# Reading a minibinder interface on a phosphohistidine phosphatase

The starting design is a 65-residue minibinder that lays its first and fourth helices against a phosphohistidine phosphatase from Gammaproteobacteria.

Target: MKRLTLIRHAKSSWNYPELTDFERPLNGRGRRDAPAMALRIARALGMPDVWVSSPASRAITTARLFTEALAVPATDLLLNPDIYDADIEQLLDVLAPLPARAHRVWLFGHNPGLSELSQWLSPGAPTHLPTCAAVGFDLPIESWSALKPGIGRLVAHLYPKQASE

Starting binder: MRARLERYLRIYAIVAGLDEEVVERILEGRYDEEAVARELRKLSPLTRDHLARVLAEHGIRVRLR

Computed backbone of the complex, before any changes:
Amino acid sequence: MKRLTLIRHAKSSWNYPELTDFERPLNGRGRRDAPAMALRIARALGMPDVWVSSPASRAITTARLFTEALAVPATDLLLNPDIYDADIEQLLDVLAPLPARAHRVWLFGHNPGLSELSQWLSPGAPTHLPTCAAVGFDLPIESWSALKPGIGRLVAHLYPKQASE
Amino acid sequence: MRARLERYLRIYAIVAGLDEEVVERILEGRYDEEAVARELRKLSPLTRDHLARVLAEHGIRVRLR
Repeated sequence: MKRLTLIRHAKSSWNYPELTDFERPLNGRGRRDAPAMALRIARALGMPDVWVSSPASRAITTARLFTEALAVPATDLLLNPDIYDADIEQLLDVLAPLPARAHRVWLFGHNPGLSELSQWLSPGAPTHLPTCAAVGFDLPIESWSALKPGIGRLVAHLYPKQASE
Repeated sequence: MRARLERYLRIYAIVAGLDEEVVERILEGRYDEEAVARELRKLSPLTRDHLARVLAEHGIRVRLR
């Protein structure tokens, strides 16, 4: 049994037109939401064995704020460039080579790829993930290469503010 | 084949500060194995292992310690 948590990066800023999309930073709300969401996600889904992130500024910054909030120093964050602008097949290729000992994986990425993968894993999953949202799936697999359509059981869907208020 | 490696190296240069001269030598097929290993050590262990696998797929073997 494995668990995959898909996390969309926190809210980003559009106030820096000179920066590329890759470099676009988090805004103030995103920086506040990430630590709060890290705590909620860890409580609901358990701490991950492996952290995987897109290297885009908004995704890696979200992941780093998560590690800080959870007081997990020296966290080895796998930066995989294939997550940036990934479709379902590319995301499956990111997951497939993860070691069998990785039982809980958190993956930080982008829409629409994360929303599409969520639906692919479990048709009842949300059709859209807000910024800093997480969806967790229980997966009856022994290898990350064994993912197939509909194999996931959605066990959590968490997102900032709108769900709590 | 080589486009994916170039994308990886350019991105890691941005996020981890890989030496641009070493990156260019890798892409030109003219690399010093020790210099490449030194640059890979700028990455966290999982990221370093991942890039090492991508390099191996392109015939570039680097011994990491």

Binder helix 1 covers target F22, P55 and P81, with its R4 and R7 forming salt bridges to target D82. Helix 4 follows the target stretch from D76 to N80, where binder T47 hydrogen bonds to the backbone. The structures here are computed, and every effect on binding is a prediction from the modelled interface, not a measurement.

## The two contact helices

The first candidate changes binder L to R at position 46, where leucine packs against target D76 and L78 and makes a backbone hydrogen bond to D76. With this substitution, predicted affinity holds about steady. Arginine loses D76 but keeps L78, suggesting that its long stem can stand in for leucine. The starting design remains the current lead.

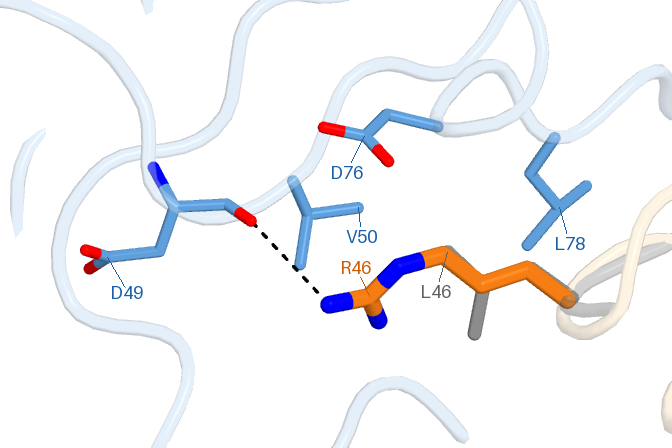
L to R at position 46 near target D49, V50, D76 and L78, with the old side chain gray, the new one orange and target residues blue. In every panel, a dashed line is a polar contact in that particular model; only those that persist from model to model count as bonds in the text.

Next come R to M at position 4, Y to W at position 8 and P to Q at position 45. R4 pairs with target D82, Y8 touches target N80, P81 and D82, and P45 rests on target D76. This variant shows much poorer predicted binding, with no reliable placement on the target. Lost charge pairing or tryptophan's bulk could contribute, but the effects cannot be separated.

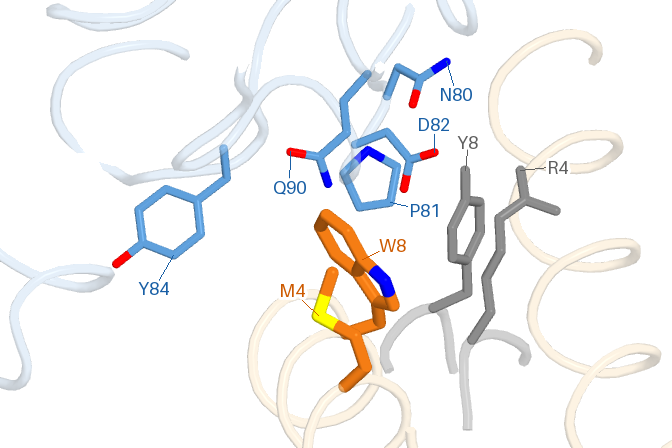
Y to W at position 8 and R to M at position 4, near target N80, P81 and D82.

Another candidate combines Y to H at position 8, A to E at position 16 and L to R at position 46. Y8 and L46 sit as above, while A16 has no consistent contact. The predicted effect is a large improvement, and all three carry into the current lead.

H8 packs on target P81, E16 forms a salt bridge with target R64 and lies against L79, and R46 covers target V50 and L78. Binder Y12 also gains contact with target L79, and binder R53 with target P97. The new charge pair is a plausible contributor, though this candidate cannot assign credit.

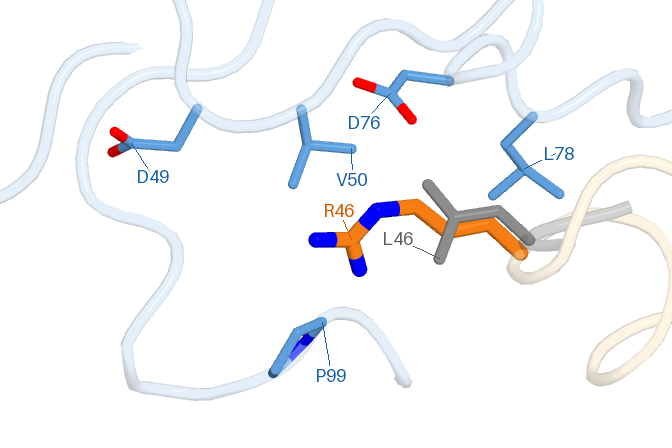
L to R at position 46, with target D49, V50, D76, L78 and P99.

## Around target L79 and P81

H to V at position 8 replaces the ring resting on target P81. Here the substitution sharply lowers predicted binding, and no dependable pose emerges. A short, branched side chain may be a poor replacement for a flat ring against proline.

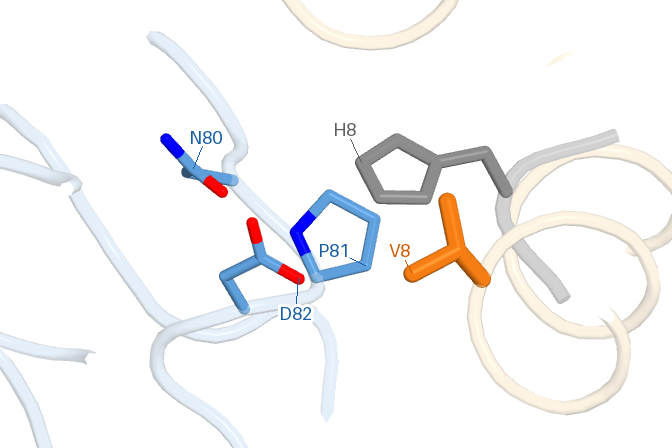
H to V at position 8, beside target N80, P81 and D82.

Now take Y to F at position 12, E to R at position 16 and P to R at position 45. Y12 hydrogen bonds to the target L79 backbone and packs on L79 and P81, E16 pairs with target R64, and P45 only grazes target T75. The combination is expected to weaken binding greatly, and its placement is uncertain. Removing the hydroxyl and putting a positive charge near R64 are both suspects.

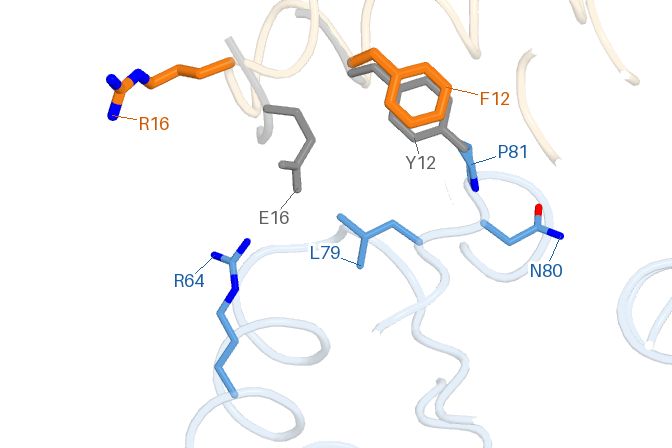
Y to F at position 12 and E to R at position 16, overlaid on the current lead's pose near target R64, L79 and P81.

A different set is Y to I at position 12, E to Y at position 16 and S to N at position 44. Y12 and E16 both touch target L79, while S44 contacts target T75 and hydrogen bonds to the L77 backbone. With these introduced, predicted affinity falls steeply.

I12 keeps only the L79 packing, Y16 packs on target T75 and L79 and bonds to the L77 and L79 backbone, and N44 bonds to target D76. These new contacts apparently cannot replace the R64 salt bridge and the lost backbone bonds, including those from binder R7 to P81 and T47 to L77.

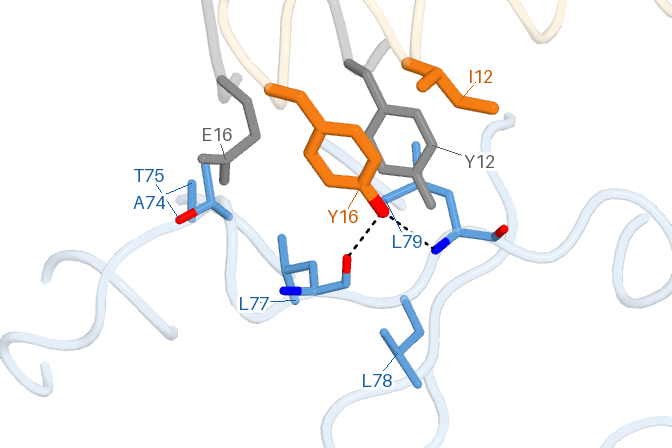
E to Y at position 16 and Y to I at position 12, with the current lead overlaid on the new pose near target T75, L77 and L79.

## The rim and target F22

The next candidate has R to K at position 7, S to D at position 44 and R to Y at position 53. R7 hydrogen bonds to the backbone of target P81 and Y84, S44 to that of L77, and R53 touches target P97. This variant shows far poorer predicted binding and no trustworthy pose. Lysine may not reproduce arginine's spread of hydrogen bonds, and aspartate may be repelled by target D76, but neither idea is tested alone.

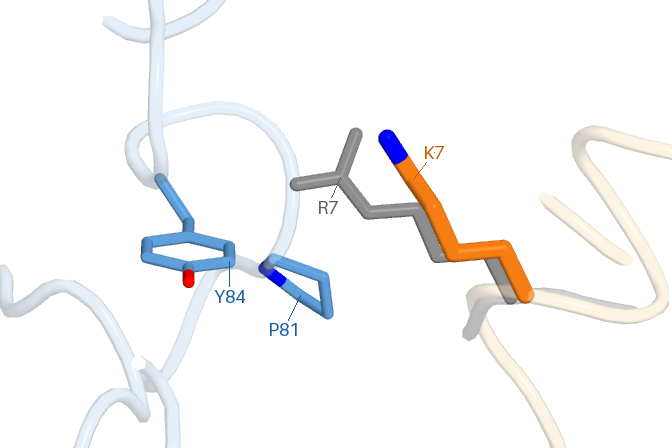
R to K at position 7, overlaid on the current lead's pose near target P81 and Y84.

I to R at position 14 alters a residue with no persistent contact in the current lead. The computed verdict is a probable improvement, and this becomes the current lead. R14 packs on target F22, likely because its longer side chain reaches the ring more readily.

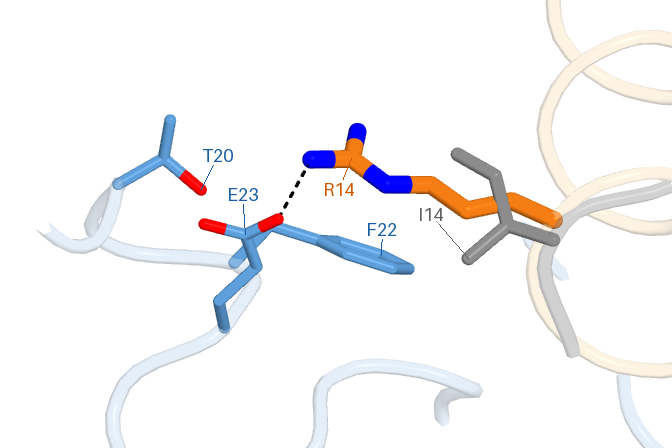
I to R at position 14, near target T20, F22 and E23.

## Helix 4 near target L78

H to F at position 50 changes a residue that packs on target L78 and N80 and hydrogen bonds to N80. Here the substitution lowers predicted binding. Phenylalanine keeps the packing but cannot make that bond, which probably matters beside a polar amide. Binder R46 also loses target V50, although binder H8 gains a bond to target D82.

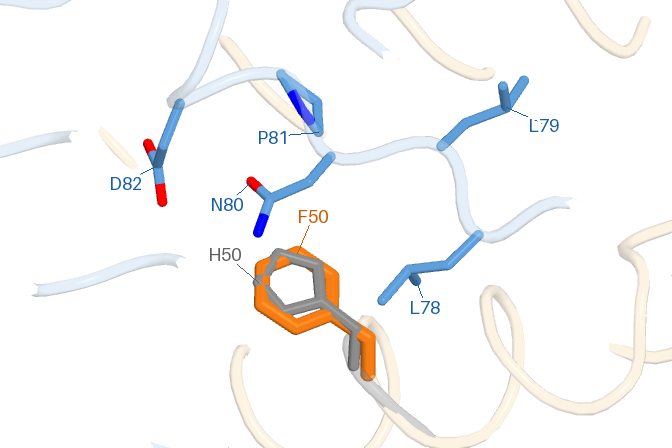
H to F at position 50, with target L78, N80 and neighboring residues.

R to W at position 53 replaces a side chain that just brushes target P97. It is expected to weaken binding. Tryptophan finds no lasting contact, binder H50 loses its bond to target N80, and binder R46 trades target V50 for the D49 backbone. The cost may therefore be indirect.

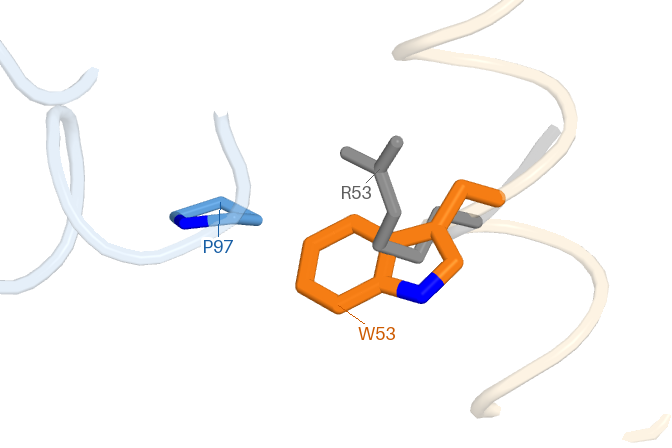
R to W at position 53, near target P97.

## Helix 1 near target R64 and P81

E to S at position 16 changes the residue that pairs with target R64 and packs on L79. With serine introduced, predicted affinity drops sharply. S16 holds neither contact, and binder Y12 and R46 lose their packing on target L79 and V50, respectively. Both glutamate's charge and its reach seem to count.

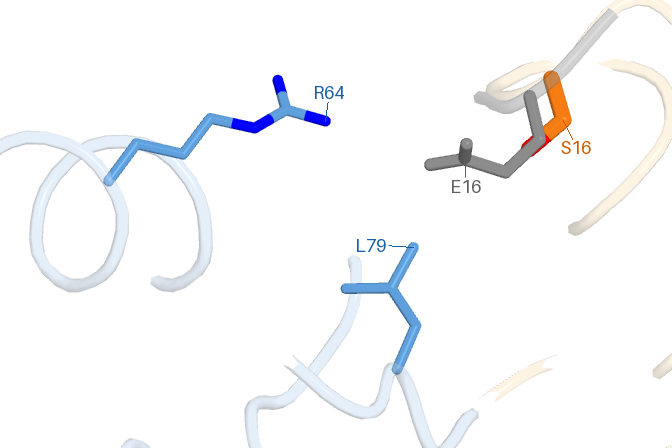
E to S at position 16, with target R64 and L79.

H to R at position 8 again replaces the ring on target P81. This variant shows much poorer predicted binding, with no convincing pose. As valine also fares badly, a compact ring looks more useful here than length or charge.

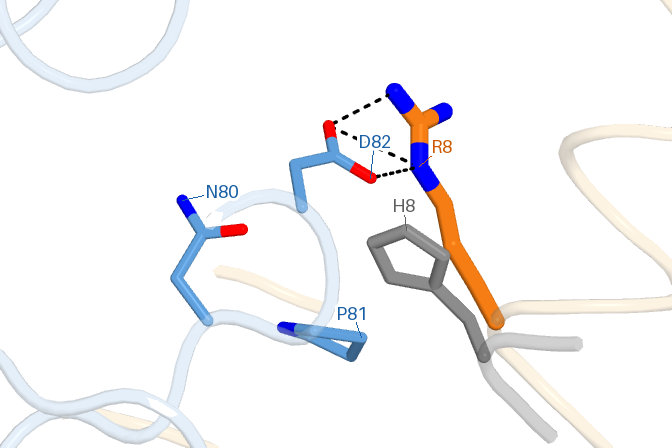
H to R at position 8, beside target N80, P81 and D82.

## Along target T75 to L79

T to S at position 47 changes the residue bonded to the backbone of target L77 and L79. The computed verdict is a probable impairment. Serine keeps only the L79 bond, so threonine's methyl group may help orient the residue for both.

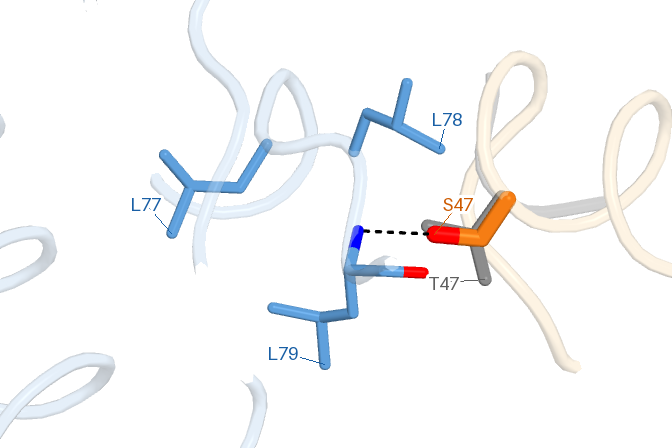
T to S at position 47, along target L77, L78 and L79.

S to G at position 44 changes the loop residue that packs on target T75 and bonds to the L77 backbone. Here the substitution raises predicted binding and joins the current lead. Glycine loses the bond and only skims T75, so the contacts do not explain the gain. Extra backbone freedom might help helix 4 settle.

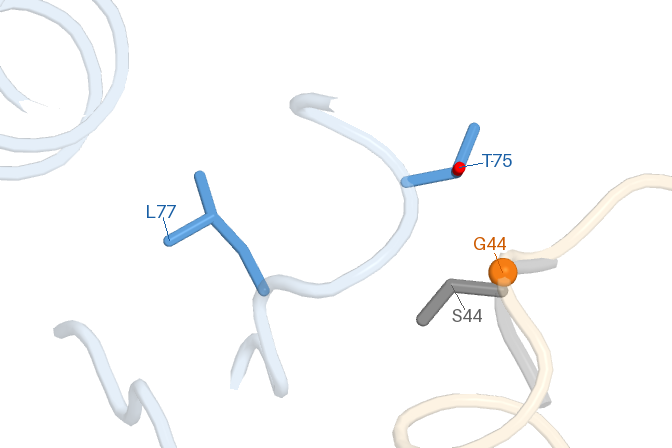
S to G at position 44, near target T75 and L77.

Y to V at position 12 replaces the ring spanning target L79 and P81 and the hydroxyl bonded to the L79 backbone. It is expected to weaken binding. Valine retains only P81, and binder H50 loses its bond to target N80, despite new contacts between binder H8 and target D82. Tyrosine's reach and hydroxyl probably work together.

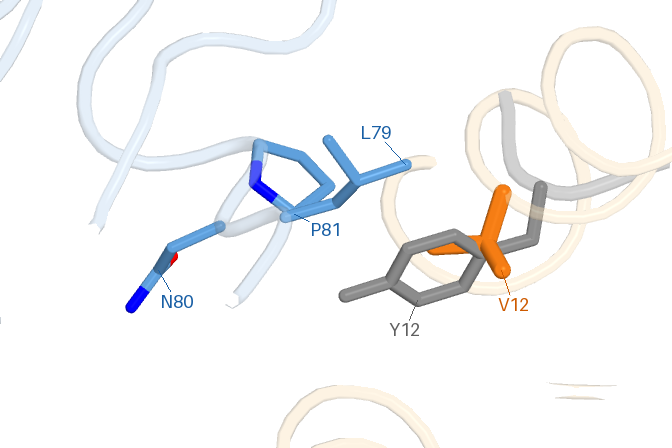
Y to V at position 12, with target L79, N80 and P81.

E to R at position 16, now alone, reverses the charge of the residue touching target R64 and L79. With this substitution, predicted affinity falls. Arginine only grazes target I60 and L79 and cannot pair with R64, again suggesting that this spot suits an acid.

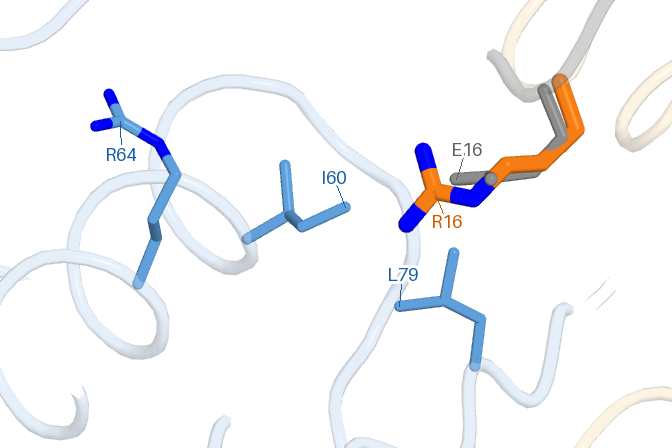
E to R at position 16, near target I60, R64 and L79.

## What this target wants from a binder

The best design carries H8, R14, E16, G44 and R46, and is predicted to bind far better than the start.

Best binder: MRARLERHLRIYARVEGLDEEVVERILEGRYDEEAVARELRKLGPRTRDHLARVLAEHGIRVRLR

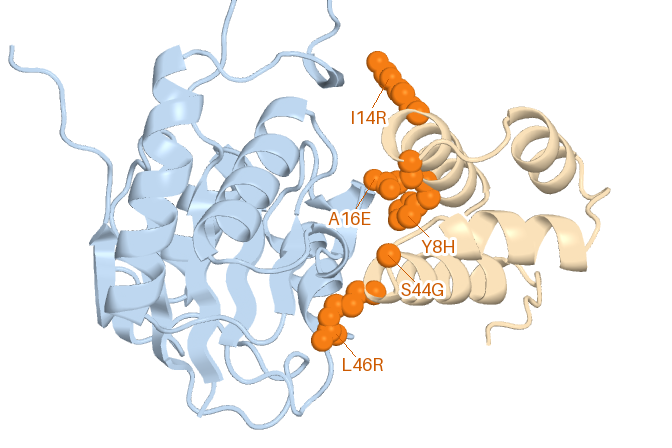
The whole final complex, with the target pale blue, the binder pale orange and side chains that differ from the start as orange spheres.

On helix 1, the predictions favor a compact ring such as H8 against target P81, Y12 spanning target L79 and P81, and E16 opposite target R64. They also favor R14, which in the best design both packs on target F22 and forms a salt bridge with E23. Binder I11 and V15 cover F22 too, while R4 and R7 pair with target D82, though none of these four is varied alone.

Around helix 4, the predictions favor glycine in the loop at 44, T47 for the target backbone at L77 and L79, and H50 for its bond to target N80. Either leucine or arginine can cover target L78 from position 46. They argue against valine or arginine at 8, valine at 12, losing the acid at 16, serine at 47, and hydrophobic rings in place of H50 or R53.